# Mutating a minibinder against a DUF7351 domain-containing protein

The target is a DUF7351 domain-containing protein from *Halorientalis regularis*.

Target sequence: MSAPVISGAENAPAMPAVPRKERAVPERSAVDAVYRQTVSSLGDGVCPRCRGRVTVDATTDGWSRDQGPRSLTYGFEYACRDCGGRWTTTVGETVLDHPAVAAFYHDHGVDLRDSHVWELEFAATDHDTRVRSRDPLRLELRPRCGNDELVLVVADDGSVVRNSRHTKFTARDTWFDRPAADAGRN

Starting binder: MISREEERRRRSERRKRVRDELFEELGLDEDDPYPYRILDIVLPDGMPDEELEEKARLIREYFRRR

A model of the two together, with the target as the first chain:
């Protein structure tokens, strides 16, 4: 039973077998570039096809028709008034460009630009998403990395209204306030 | 010469057909959320035919290199 004895120092930054210059610059696929540009434009309320205005609606009761076997519950639906394009995102996709997300993963040695977003659990699924409140609607997304957790509170228009980090499983540790114990929600 | 509503329906039907062809051609699993994220974002509804085919080509190229 020697599972906890890890030679992490020997495994961690063992230098790459190839020159860093040749491996340090990630090469994105064209599909990834289109994906990221599309999600970023939608988050800005701009149609990625025609630059028109895009409306957004949050979904908490299952994605609209054409759900198939994916069984996703939470997300955002975007529609362009001008060209008729429509997109559906997870909450994680919608907040992908938020600085807190990038910083959280960077602090754990993960460069999100080296990954295809659809390979990231918090972005590809809604397993880490739940409803925080319904009036006003607040969705909560909890990406995890290592022993840490990032908490994002997202409004019905996809904007992040609050974020915080938690190290370990300490419910009482907050970055600003103590939880309101007498809120009486449920 | 066709109505705006009819054009939207035509584009939606073509997108659905292209998506179904991609799943069959590439052997994609309907229960795997991974391909759905690519398809939902890169092949949106309402896309003109030429752009739809261009995006489908990018998707084919991506999966073929994997």
């Amino acid at each position: 039973m020697s599972a906890p004895v890890i030679s992490g120092a020997e495994n961690a930054p063992a230098m790459p077998a190839v020159p860093r210059k040749e491996r340090a610059v990630p090469e994105r696929s064209a599909v990834d570039a289109v994906y990221r540009q599309t999600v970023s434009s939608l988050g800005d309320g701009v149609c990625p096809r025609c630059r028109g205005r895009v409306t957004v609606d949050a979904t908490t009761d299952g994605w609209s028709r054409d759900q198939g076997p994916r069984s996703l519950t939470y997300g955002f639906e975007y529609a362009c008034r001008d060209c008729g394009g429509r997109w559906t995102t997870t909450v994680g996709e919608t907040v992908l460009d938020h600085p807190a997300v990038a910083a959280f993963y960077h602090d754990h040695g993960v460069d999100l630009r080296d990954s295809h977003v659809w390979e990231l659990e918090f972005a590809a699924t809604d397993h880490d998403t739940r409803v925080r409140s319904r009036d006003p609607l607040r969705l909560e997304l909890r990406p995890r990395c290592g022993n840490d957790e990032l908490v994002l509170v997202v409004a019905d228009d996809g904007s992040v209204v609050r974020n915080s980090r938690h190290t370990k499983f300490t419910a009482r540790d907050t970055w600003f306030d103590r939880p309101a114990a007498d809120a009486g929600r449920n | 010469m066709i109505s705006r509503e009819e054009e939207r329906r035509r584009r939606s039907e073509r997108r659905k057909r292209v998506r179904d062809e991609l799943f069959e051609e590439l052997g994609l699993d309907e229960d795997d959320p991974y391909p759905y994220r690519i398809l939902d974002i890169v092949l949106p509804d309402g896309m003109p035919d030429e752009e739809l085919e261009e995006k489908a080509r990018l998707i084919r190229e991506y999966f073929r290199r994997r």

All structures and binding outcomes here are computational predictions, and none comes from an assay.

## The binder's helices and the target's Trp118

After R11K + D40V + Y62F, does predicted binding go down? Yes, sharply, and no reliable bound arrangement emerges. Originally, binder Arg11 sits near the like-charged target Arg49, Asp40 grazes the target, and Tyr62 on helix 3 hydrogen-bonds to target Trp118. Phenylalanine lacks tyrosine's hydroxyl, which may matter, but no single mutation can be blamed. The starting binder stays.

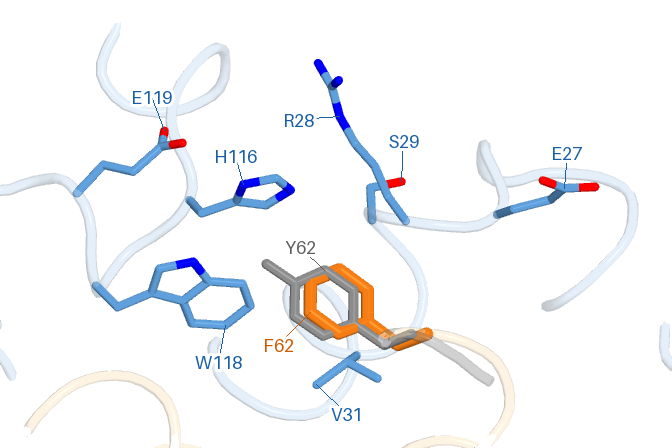
Y62F near target Val31, His116 and Trp118, with the old side chain gray, the new one orange and target residues blue. Dashes in these pictures mark polar contacts in a single prediction; the text goes by what most predictions agree on, which may be fewer bonds.

If you try I38L, what predicted outcome would you anticipate? An improvement. On binder helix 2, Ile38 touches only target Trp118, whereas leucine also reaches Val31 and Tyr35. Branching farther from the backbone probably fits this hydrophobic patch better. Although binder Tyr62 loses its hydrogen bond to Trp118, this becomes the best design so far.

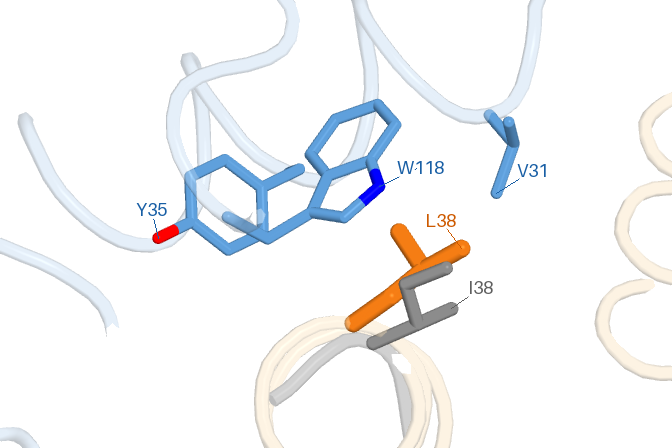
I38L with target Val31, Tyr35 and Trp118.

Weaker or stronger in the prediction: the binder with Y34K + P44G + R65S? Stronger. Binder Tyr34 lies against target Glu119 and Ala124, while lysine lies along Trp118 and Glu119 and hydrogen-bonds to the Glu119 backbone. A flexible, positive side chain plausibly suits this acidic stretch. Gly44 loosens proline's contact with target Trp87, and Ser65 gives up a salt bridge to target Glu27. Credit cannot be divided, and all three join I38L in the best design so far.

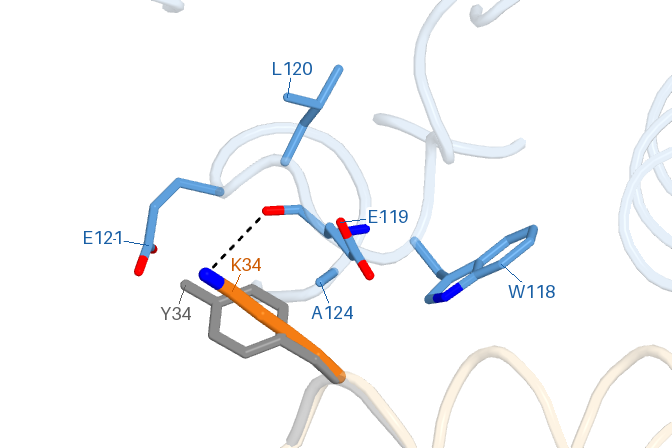
Y34K with target Trp118, Glu119, Glu121 and Ala124.

## Around the target's Pro69 and Arg86

Consider D31E. Does it raise, lower or preserve predicted binding? It roughly preserves it. Binder Asp31, in a loop, only brushes target Pro69 and Arg70. The longer glutamate rests on Pro69 and hydrogen-bonds to the Arg70 backbone, but binder Lys34 leaves target Trp118. Gain and loss may cancel, and Asp31 stays.

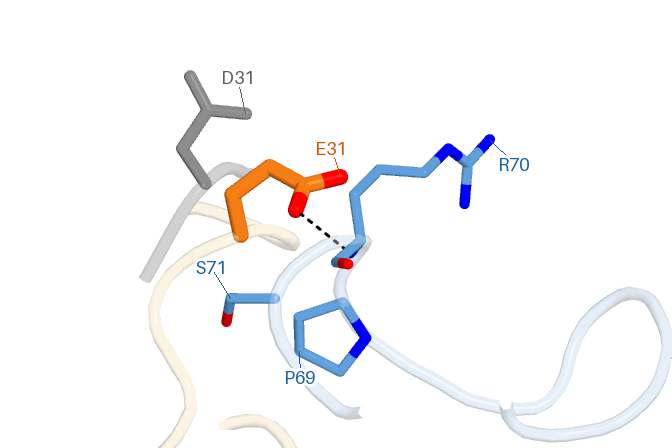
D31E with target Pro69 and Arg70.

Does binding fall in the model after D40N? No, it stays about level. Binder Asp40 on helix 2 skims target Trp63 and Thr88, and asparagine similarly skims Gln67 and Trp87. The charge seems to matter little at such a marginal contact. The mutation is not kept.

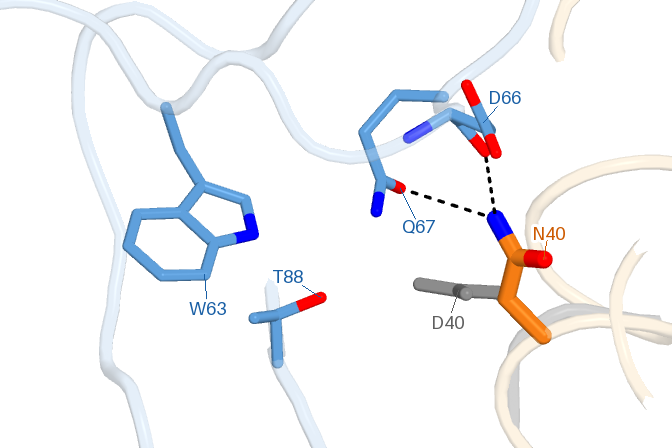
D40N with target Trp63, Gln67 and Thr88.

What would you expect the prediction to show for Y36I + V42L + D45N? A decline. Binder Ile36 keeps tyrosine's contact with target Pro69 but loses Gly68, and Leu42 trades target Val34 for Val31. Asn45 retains the backbone hydrogen bond to target Arg86, though without a charge to complement the arginine. Binder Lys34 also loses its bond to target Glu119. The cause is not isolated, and the set is dropped.

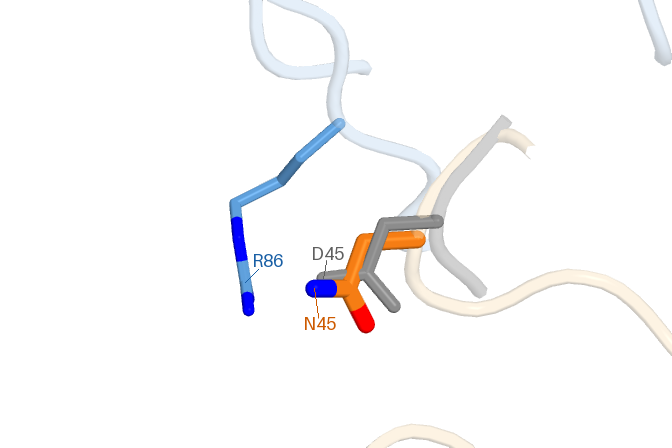
D45N with target Arg86.

Is the binder with D32E predicted to be weaker or stronger? Weaker, so it is discarded. Binder Asp32 only grazes target Pro69, and glutamate makes no lasting contact. Nearby, binder Lys34 exchanges its hydrogen bond to the target's Glu119 backbone for a salt bridge with Glu121, which suggests an indirect effect.

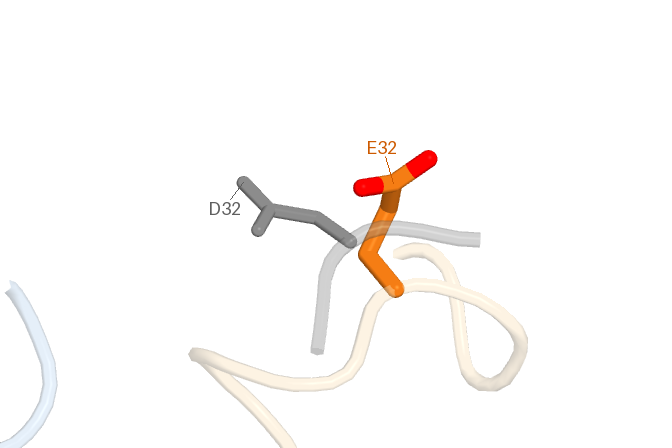
D32E, with no target residue close enough to draw.

Now take D32I. Does it raise, lower or preserve computed binding? It lowers it. Isoleucine also loses the slight touch on target Pro69, and binder Lys34 again swings from target Glu119 to Glu121. Since acidic and hydrophobic replacements both fare worse, the short Asp32 may help position the start of helix 2, as aspartates often do. It stays.

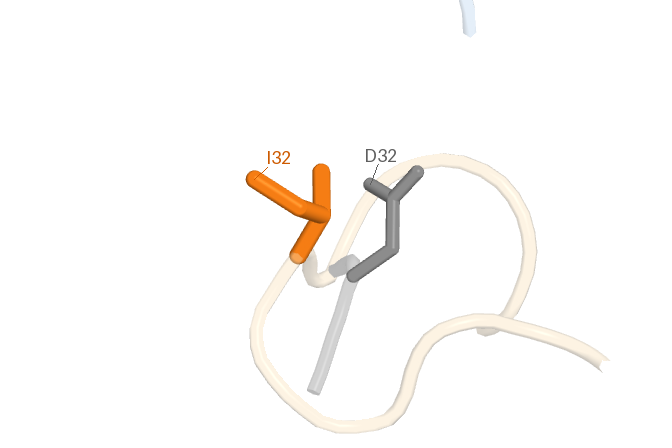
D32I, with no target residue within drawing range.

After K16Y + G46Y + R66Y, does modelled binding go down? Yes. Binder Tyr16 moves from target Gln67 to Asp66. Tyr46 keeps glycine's bond to target Arg49 and adds contacts with Gly84, Gly85 and Arg86, while Tyr66 replaces a salt bridge to target Glu119 with a hydrogen bond and packing. However, the binder settles differently, losing the bonds from its Asp45 and Lys34 to the target backbone. The added bulk may displace these anchors, and none of it is kept.

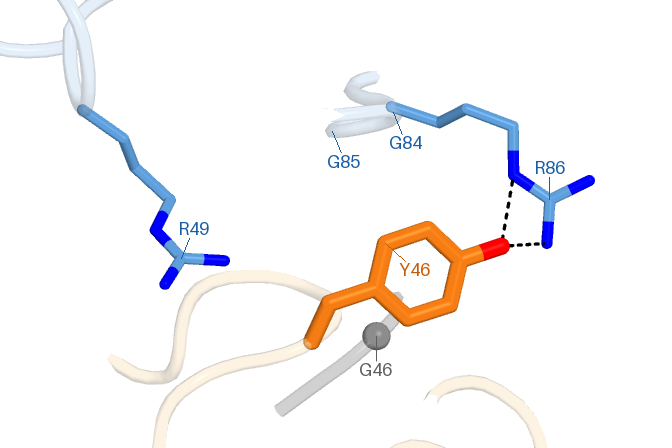
G46Y with target Arg49, Gly84, Gly85 and Arg86.

## Helix 2 and its flanking positions

If you try R37L, what outcome would you expect from the model? A decline. Binder Arg37 touches target Trp63 and Ala124, hydrogen-bonds to the Thr88 backbone and forms a salt bridge with Glu93. Leucine nestles against Thr90, Glu93 and Ala124 but can make neither polar interaction, which probably explains the loss. Arginine stays.

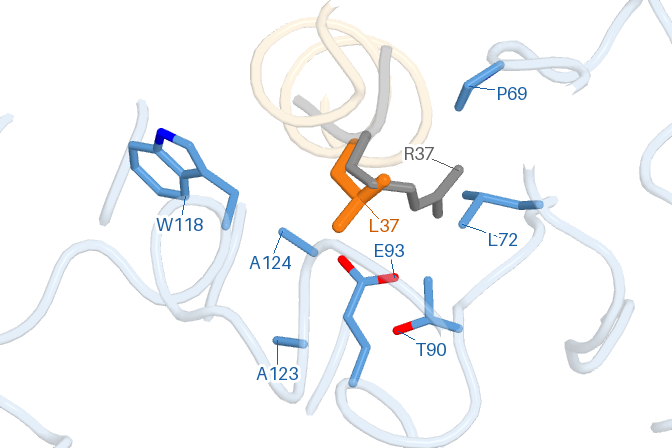
R37L with target Thr90, Glu93 and Ala124.

Weaker or stronger, by prediction: the binder with P48Y? Weaker, and it is set aside. Proline and tyrosine at this binder loop position both only brush target Arg49, so the contacts do not explain the result. Proline's rigidity may help shape the loop.

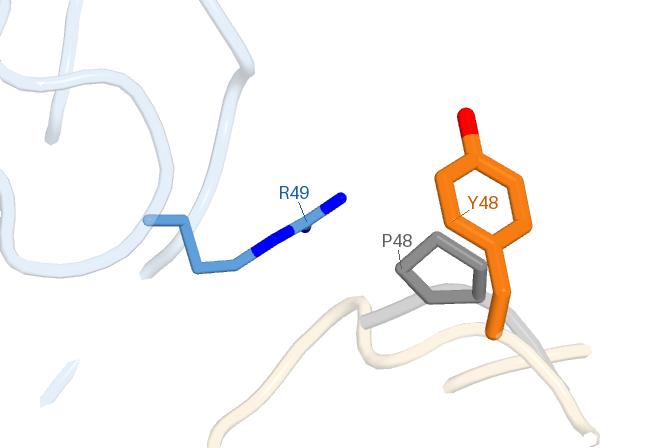
P48Y with target Arg49.

Consider K16L. Is binding predicted to rise, fall or hold? It roughly holds. Binder Lys16 on helix 1 rests against target Gln67, whereas leucine just grazes Asp66. The lysine contact appears dispensable, but with nothing gained, the best design so far is unchanged.

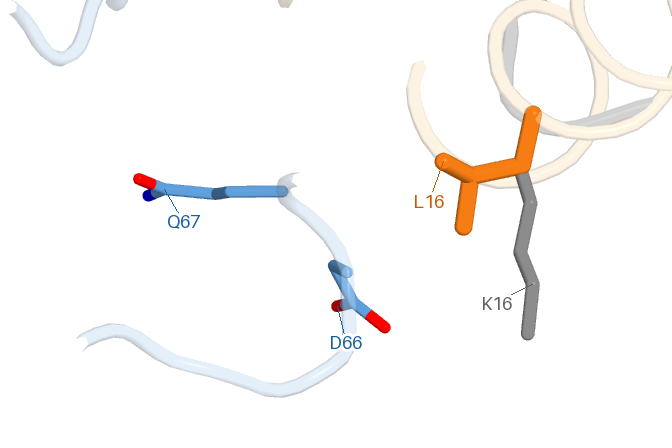
K16L with target Asp66 and Gln67.

Does R37V + L38Y + P48R bring predicted binding down? Yes, and the set is dropped. Binder Val37 offers packing but loses arginine's bonds to target Thr88 and Glu93. Tyr38 touches the same target residues as leucine, and Arg48 loses proline's faint contact with target Arg49. The decline fits the R37L result, though the other mutations may contribute.

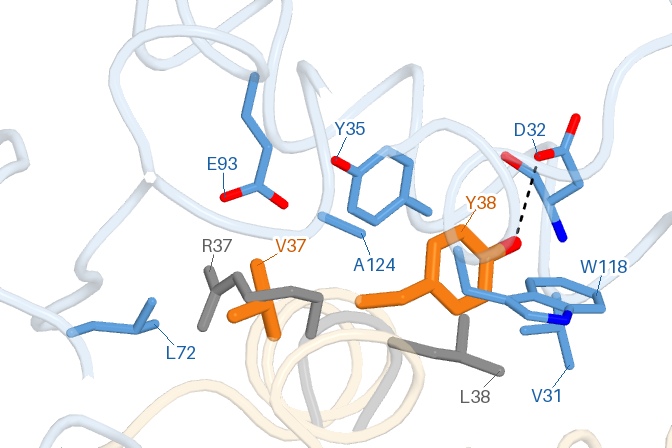
R37V + L38Y with target Val31, Tyr35, Glu93 and Trp118.

What computed outcome would you anticipate for D31Y? Essentially no change. Tyrosine leans on target Pro69 more fully than aspartate does, while binder Tyr36 slides from target Gly68 to Arg70. With glutamate also neutral, binder position 31 looks tolerant. Asp31 is retained.

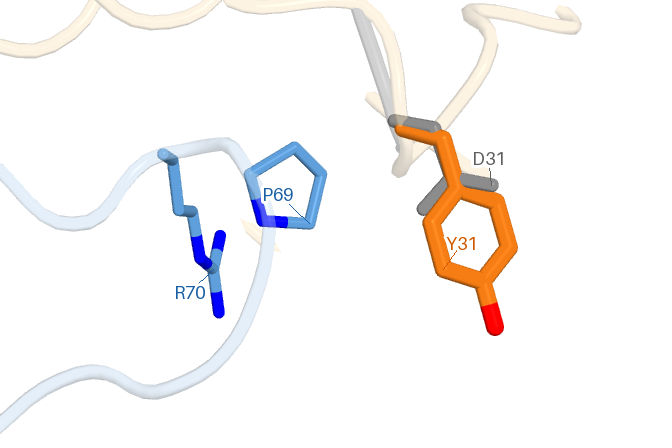
D31Y with target Pro69 and Arg70.

Is predicted binding weaker or stronger with R37F? Much weaker. The ring touches target Trp63, Pro69, Leu72, Thr89 and Thr90, but arginine's bonds to Thr88 and Glu93 vanish. Binder Lys34 also loses target Trp118 and its hydrogen bond to Glu119. Hydrophobic contact apparently cannot replace the polar interactions, and the rigid ring may disturb its neighbors. Arg37 stays.

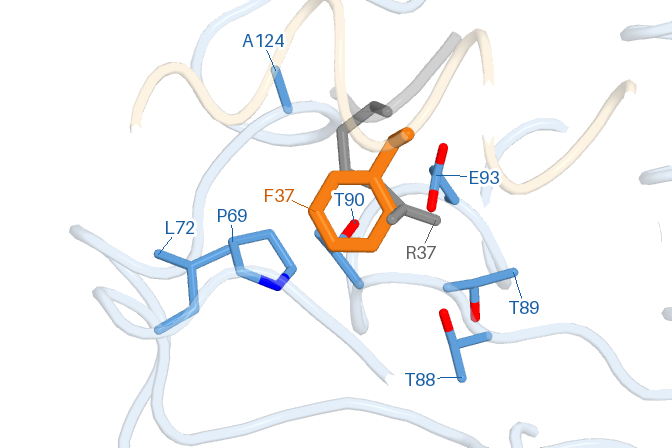
R37F with target Pro69, Leu72, Thr88, Thr90 and Glu93.

## Contacts with the target's Glu119, Arg49 and Val31

Consider K34L + L38I + G44K. Does it raise, lower or preserve modelled binding? It lowers it greatly. Binder Leu34 makes hydrophobic contacts but lacks lysine's bond to target Glu119. Ile38 keeps target Tyr35 while losing Val31 and Trp118, and Lys44 skims target Pro48 instead of Arg86 and Trp87. The binder repositions, and its Arg37 leaves target Trp63 and Thr88. Undoing the helpful I38L probably contributes, and the set is rejected.

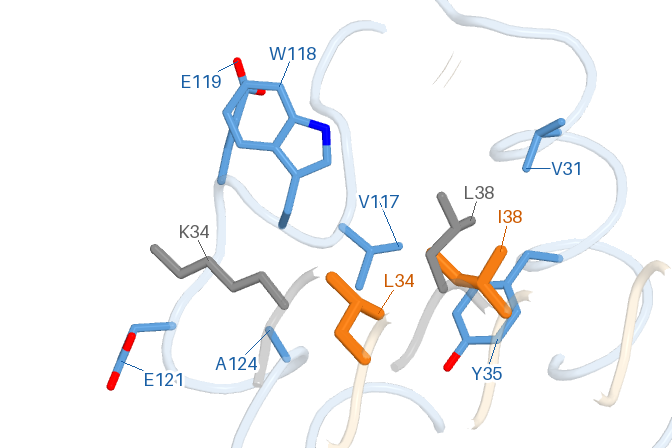
K34L + L38I with target Val31, Tyr35, Trp118 and Glu119.

After K34H + D45L + M47Y, does predicted binding drop? Yes, steeply. Binder His34 hydrogen-bonds to the backbone of target Trp118 instead of Glu119. Leu45 loses aspartate's backbone bond and close contact with target Arg86, although binder Gly46 picks up a backbone bond there. Tyr47 keeps methionine's contact with target Arg49 and adds Thr38 and Trp87. Losing charges beside oppositely charged target residues may be the cost, but the effects are inseparable. None is kept.

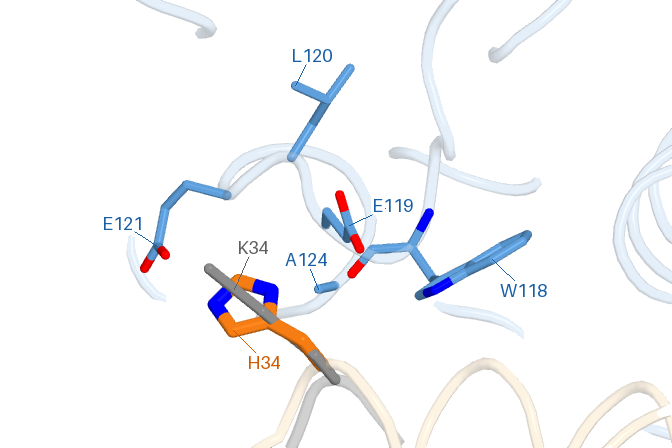
K34H with target Trp118, Glu119 and Ala124.

If you try V42L + E51M + L58I, what prediction would you expect? A large decline. Binder Leu42 leaves target Val34 and Tyr35 for Val31, Met51 loses glutamate's contact with target Arg49, and Ile58 moves from target Ala30 to Val31. The whole binder sits differently, with its Lys34 off target Glu119. The altered side-chain shapes may fit the target helix poorly, though no single culprit is established. These mutations are discarded.

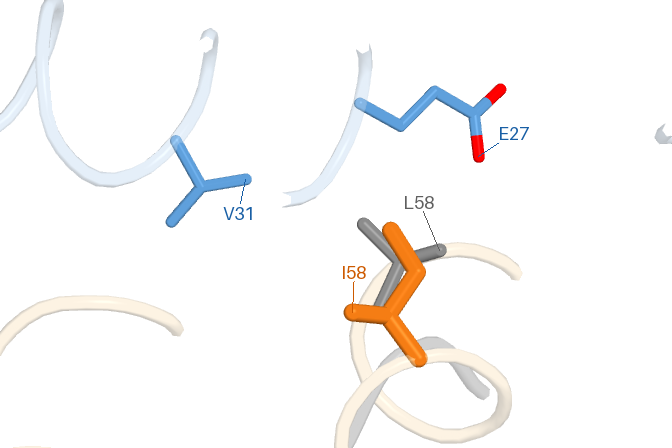
L58I with target Glu27 and Val31, the old binder overlaid on the new arrangement.

## What this target wants from a binder

The best design overall carries Y34K + L38 in place of Ile38 + P44G + R65S. It is predicted to bind far better than the starting binder, with a confidently modelled interface.

Final binder: MISREEERRRRSERRKRVRDELFEELGLDEDDPKPYRLLDIVLGDGMPDEELEEKARLIREYFRSR

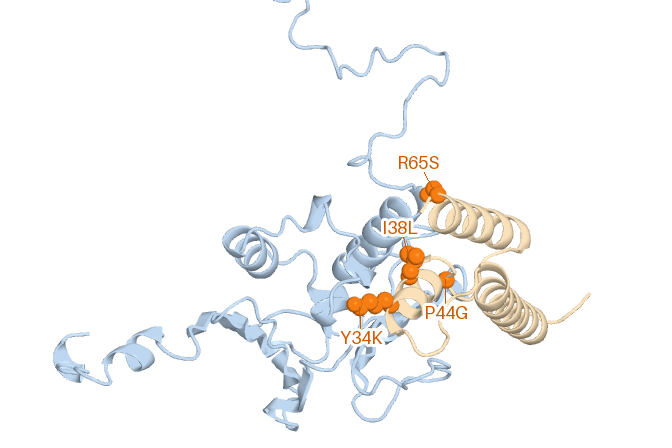
The final complex, with the target pale blue, the binder pale orange and side chains that differ from the start as orange spheres.

The predictions favor an interface built on binder helix 2. Position 37 suits arginine, which reaches the target's Glu93 and Thr88 backbone. Position 38 suits leucine, against target Val31, Tyr35 and Trp118, with binder Ile41 and Val42 extending the hydrophobic contact. Lysine at 34, bonded to the target's Glu119 backbone, also appears favorable, although it is never tested alone.

Around this core, the best design uses binder Asp45 against target Arg86, Glu51 against Arg49, Leu58 against Ala30, and Tyr62 beside His116 and Trp118. Their individual importance is less certain because they change only in combinations. Binder positions 16, 31 and 40 tolerate the single substitutions tried.

The predictions argue against hydrophobic residues at binder position 37, isoleucine at 38, and replacing Asp32 or Pro48 despite their slight contacts. They also argue against adding bulk merely to touch more of the target, especially when existing hydrogen bonds to its backbone are lost.